How does a small helical protein hold on to a surface where leucines and valines lie among lysines and acidic residues? It has to cover the greasy parts while leaving the charges with water or a partner. That is the problem posed by our target, an ArnR1-like winged helix-turn-helix domain-containing protein from Thermoprotei.

The target sequence is: MWVLSSAVQVLLNRIKAPTEYEDDVVSKALILLAEKKLTRRQKEVLLKIYEIGSYKSMTGLARKIAKELDIPLSTAKWYLKEFRDMMLLRGGTAEEKGVKCSLTPAGIIIAKYLKKVM

The starting binder, three helices in 74 residues, is: DLAEKLRQGVQVFRAMKGDLSKEELKIIGSALKQAAKMMIKEFEKGESKISKKEVEEIAEEVAEALEDIKKQLQ

Every structure and outcome here comes from a prediction model's assessment of the interface, and nothing is measured. We compare each variant with the parent sequence, the best so far, and carry changes forward only when they improve on it.

We begin in the binder's first helix with K to Q at position 5, and computed binding goes down sharply. The lysine forms a salt bridge with the target's D24 and lies against its I109. Glutamine keeps neither contact and only grazes target V26, so the lost charge pair is a likely cause.

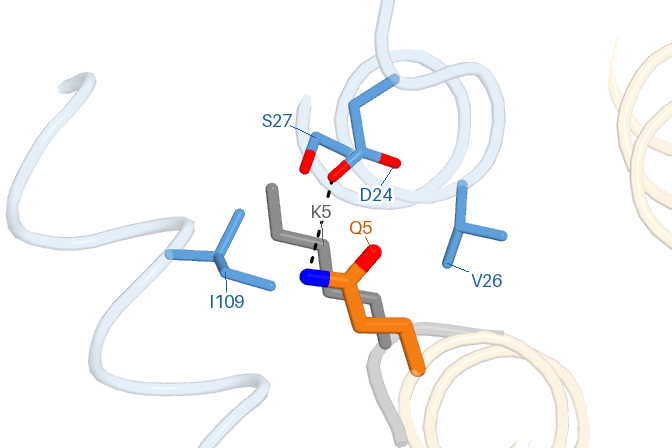
K to Q at position 5 near target D24, V26 and I109, with the old side chain gray, the new one orange and target residues blue. Throughout, dashed lines are the polar contacts of just the one model drawn; the text follows the consensus of the predictions, so the two can differ.

In the third helix, E to S at position 56 leaves the prediction about level. The glutamate only brushes target V3, L4 and S5, and serine makes no lasting contact, so there seems little to lose.

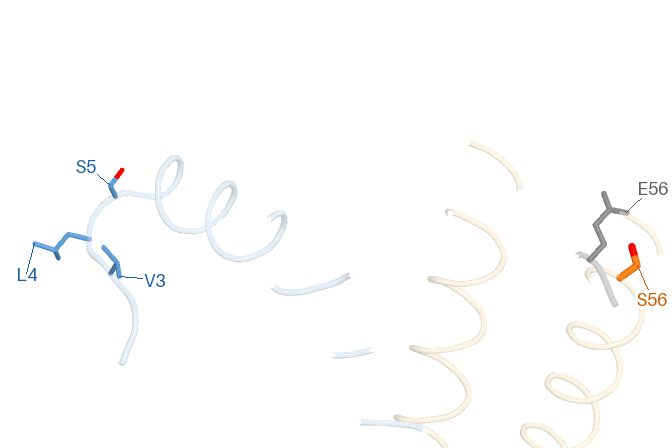
E to S at position 56, near target V3, L4 and S5.

Next is I to F at position 28, in the second helix, which comes out far behind in the prediction. Isoleucine nestles against the target's L32 and L33. With phenylalanine, the model cannot place the binder reliably. The ring is hydrophobic too, but probably the wrong shape.

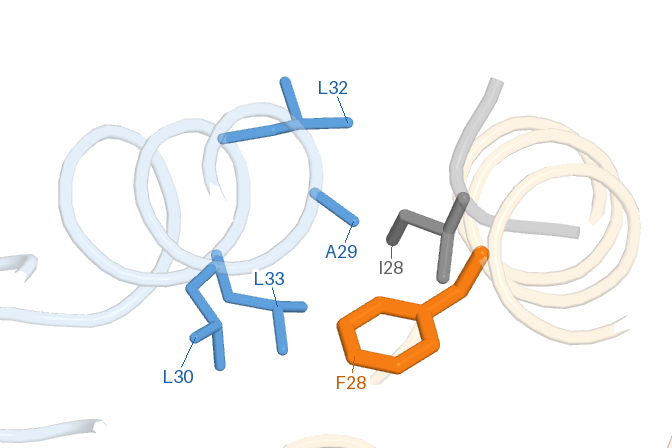
I to F at position 28, with target A29, L30, L32 and L33.

Combining F to Q at position 13, K to R at 33 and A to E at 63, one change per helix, gives a variant that badly underperforms in silico. Glutamine still meets target L33, but offers less nonpolar surface than phenylalanine. The glutamate touches target A7, while the arginine reaches target L11 and approaches the like charge of R14. Poorer burial or repulsion could be responsible.

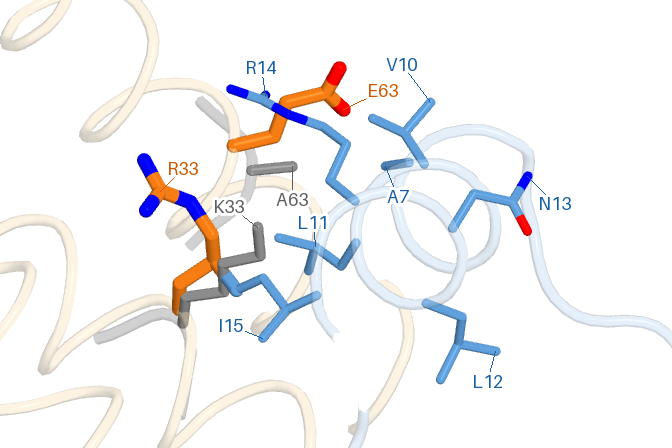
K to R at position 33 and A to E at 63, with target A7, L11 and R14.

With L to N at position 6, I to E at 28 and E to N at 67, the variant is far inferior by the score. No dependable complex emerges. The parent's L6 only skims target V26 and its E67 has no steady partner, so suspicion falls on the charge introduced beside the target's L32 and L33.

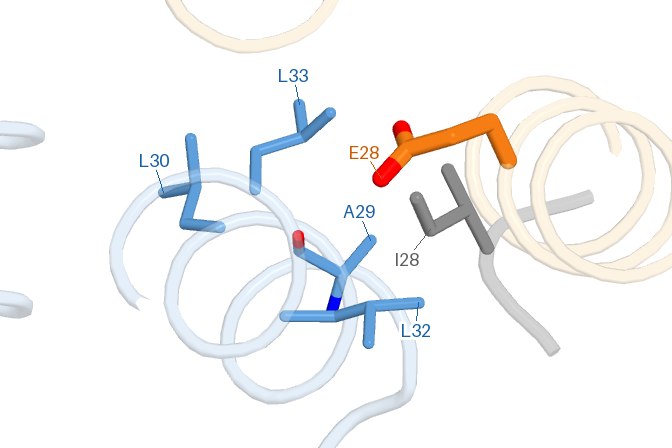
I to E at position 28, with target L32 and L33.

K to E at position 41, in the second helix, makes little difference to computed binding. Lysine hardly reaches target P18 and glutamate finds no partner, which may explain why reversing the charge is tolerated.

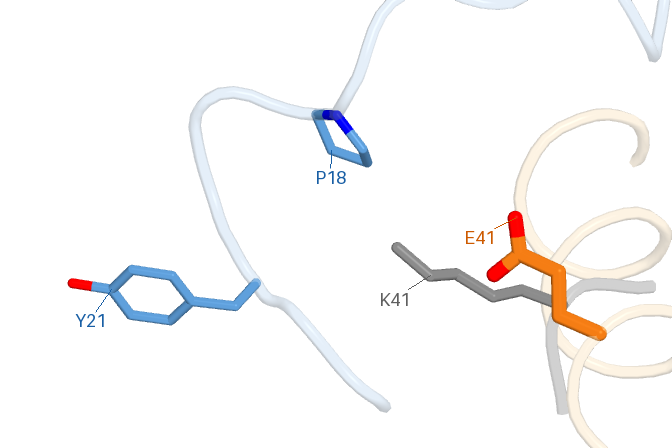
K to E at position 41, near target P18 and Y21.

Now take F to L at position 13, K to Y at 37 and A to I at 59. This variant is predicted to bind more weakly. Leucine keeps the contact with target L33, but tyrosine loses the lysine's hydrogen bond to the backbone of target L12 and its contact with I15. Isoleucine loses a faint contact with target V8. We cannot divide the cost among them.

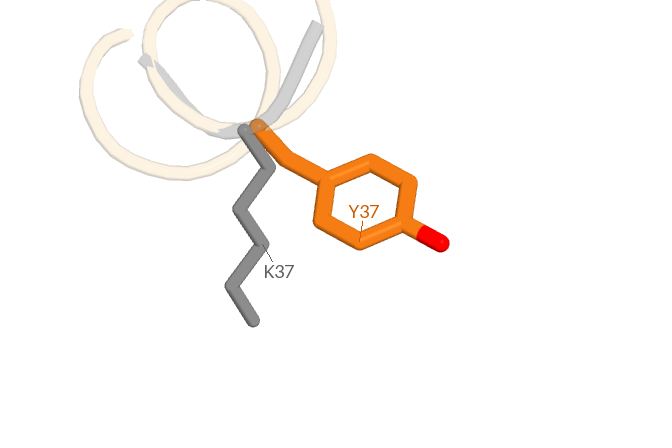
K to Y at position 37, with the old binder laid onto the new pose and no target residue close enough to draw.

Within the second helix, we try E to D at position 24, A to N at 31 and Q to R at 34, and computed binding goes up sharply. The shorter aspartate keeps the contacts with target L32 and K36 and adds a salt bridge to that lysine. Asparagine stays against target V25, which arginine now meets more fully than glutamine does. Elsewhere, binder L6 settles against target V26, and binder M16 gains contact with target L38 and a backbone hydrogen bond to target K37. The salt bridge is an attractive explanation, but no change is tested alone. This becomes the parent sequence.

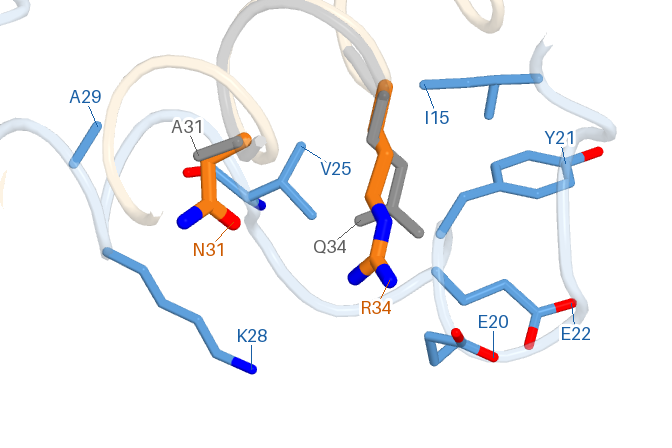
Q to R at position 34 and A to N at 31, with target E22, V25 and K28.

Changing F to Y at position 13, K to R at 26 and N to W at 31 puts the variant far behind in the prediction. Its placement is uncertain. Position 26 has no steady contact in the parent, so a hydroxyl beside target L33 or a bulky indole against target V25 seems the likelier trouble.

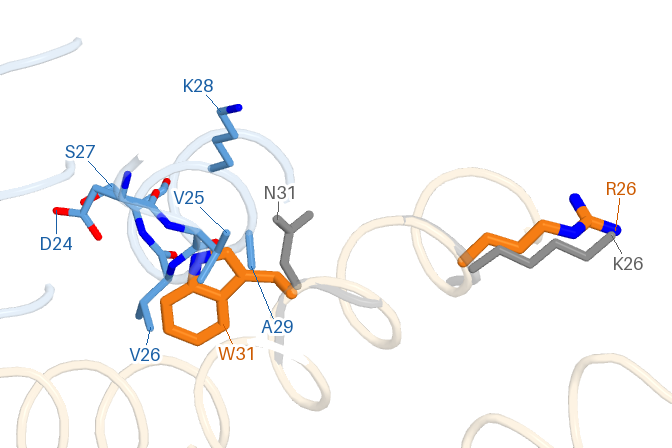
N to W at position 31 and K to R at 26, laid onto the parent's pose near target V25 and K28.

A variant with F to Y at position 13, F to W at 43 and A to R at 59 is predicted to bind much more weakly. Again the model finds no convincing arrangement. Tyrosine at 13 is common to both losses, but enlarging residue 43 against target W2, or bringing a charge near target L4 and V8, could also matter.

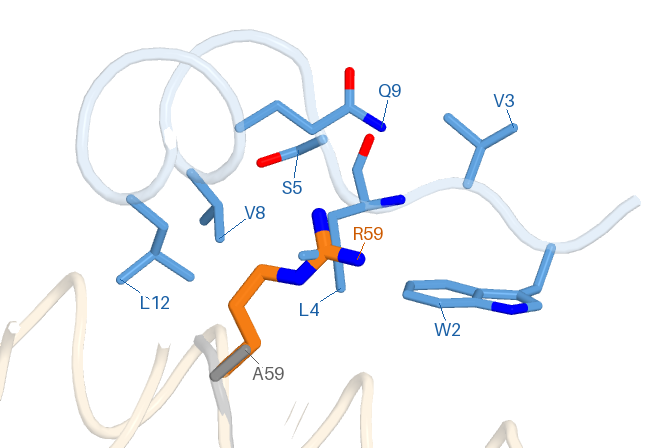
A to R at position 59, laid onto the parent's pose near target L4 and V8.

For E to M at position 4, A to L at 35 and E to N at 44, computed binding goes down steeply. The binder has no trustworthy position. Neither glutamate holds the target in the parent, whereas the alanine sits just at target V25 and V26, where leucine may lack room.

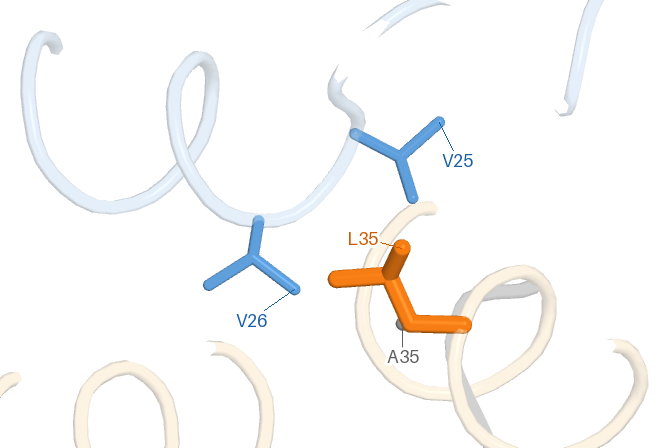
A to L at position 35, laid onto the parent's pose beside target V25 and V26.

M to F at position 16, I to D at 28 and K to D at 52 together prove far inferior by the score. The model cannot settle on a complex, and each change disturbs a contact. A rigid ring replaces the flexible methionine among target L33, K37, L38 and M86, an acid faces target L32 and L33, and another replaces the lysine lying against target W2.

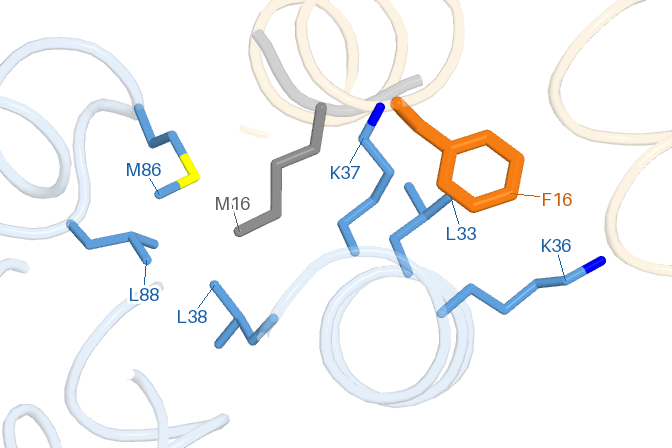
M to F at position 16, with target L33, K37, L38 and M86.

Q to E at position 11, in the first helix, performs about the same in silico. Contact with target M87 loosens and the binder shifts, suggesting that this contact is not decisive.

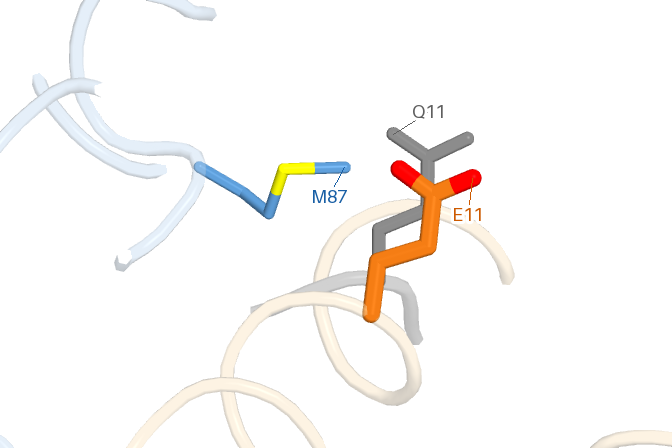
Q to E at position 11, beside target M87.

With A to D at position 35, the variant underperforms heavily in silico. No reliable placement remains. This time the change stands alone, and together with the leucine variant it suggests that the space by target V25 and V26 suits a small, nonpolar side chain.

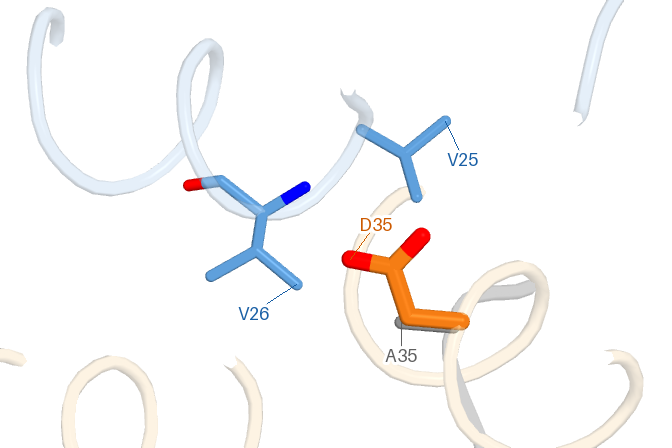
A to D at position 35, laid onto the parent's pose beside target V25 and V26.

K to R at position 37 roughly ties with the parent sequence in the prediction. In this parent the lysine only brushes target A17, and arginine likewise brushes target L12. Either long, positive side chain appears acceptable.

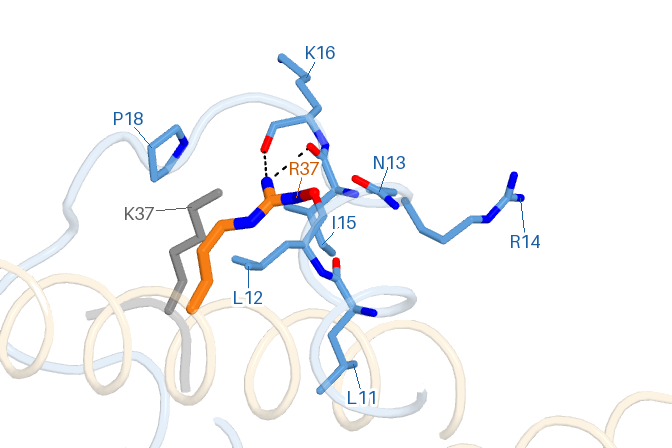
K to R at position 37, near target L12, I15 and K16.

Back in the first helix, Q to S at position 8 is predicted to bind more tightly. Glutamine simply rests against target P105. Serine keeps that contact and hydrogen-bonds to target T104 and the backbone of A106, while binder V12 also gains contact with A106. The small hydroxyl probably allows a closer approach. This is our new parent sequence.

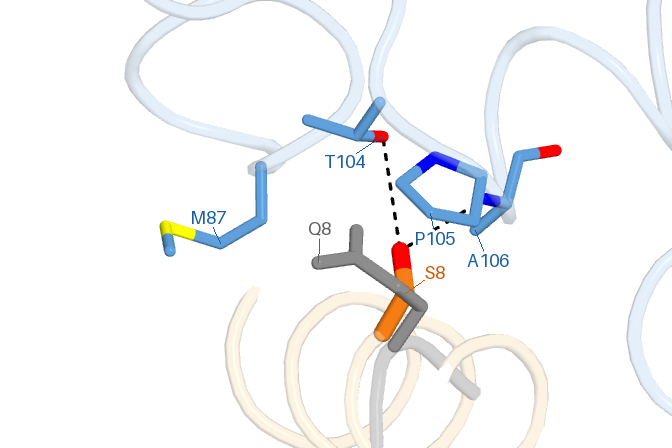
Q to S at position 8, with target T104, P105 and A106.

We then combine A to V at position 15, I to F at 28 and I to A at 40, and computed binding goes down a long way. Valine reaches target M87 as well as M86, phenylalanine trades target L32 for A29, and alanine gives up target L4. Binder F13 also loses target L33. The ring may be displacing its neighbors, consistent with its earlier showing alone.

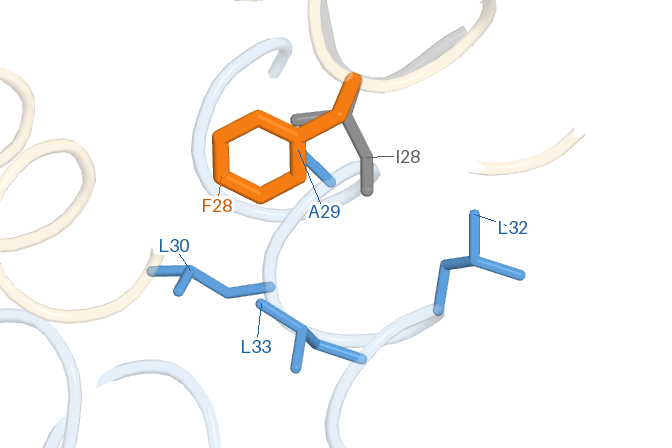
I to F at position 28, with target A29, L32 and L33.

S to Q at position 8, N to A at 31 and F to H at 43 come out far behind in the prediction. The serine's hydrogen bonds vanish, the binder shifts, and its M16 loses target L38 and the backbone bond to target K37. Alanine still touches target V25, and residue 43 has no steady contact before or after. Losing serine plausibly explains part of the drop.

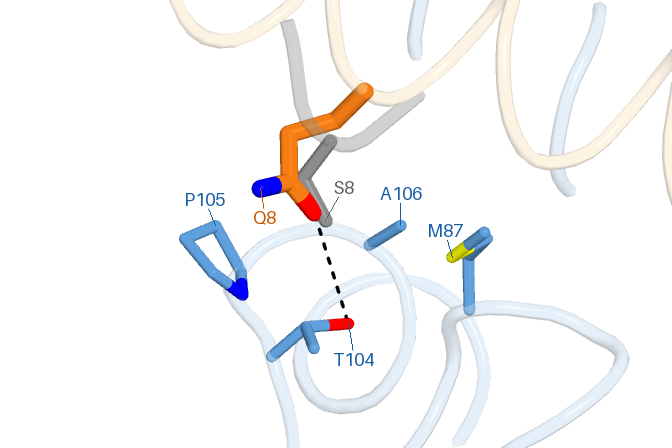
S to Q at position 8, with target T104, P105 and A106.

The best design overall therefore carries S8, D24, N31 and R34. It far outperforms the start in silico, with a confidently modelled interface.

Its sequence is: DLAEKLRSGVQVFRAMKGDLSKEDLKIIGSNLKRAAKMMIKEFEKGESKISKKEVEEIAEEVAEALEDIKKQLQ

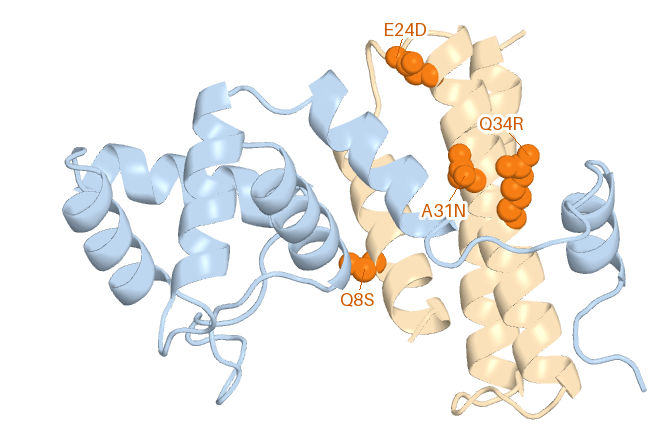
The final complex, with the target pale blue, the binder pale orange and side chains that differ from the start as orange spheres.

So what does this target want? The predictions favor a hydrophobic center, with binder V12, F13, M16, I27 and I28 covering the target's L30, L32, L33, M87 and L88. Around it they favor short polar side chains with partners in reach: serine at 8 for target T104 and A106, and aspartate at 24 for target K36, the latter tested only alongside N31 and R34, which cover target V25. They also favor lysine over glutamine at 5, although its salt bridge is absent from the final model.

Avoid a ring at 28 and an acid at 35. Acids at 28, leucine at 35 and replacements for F13 also look unpromising, though that evidence comes only from combined changes. Positions 11, 37, 41 and 56 tolerate the polar swaps tried there, with no predicted gain.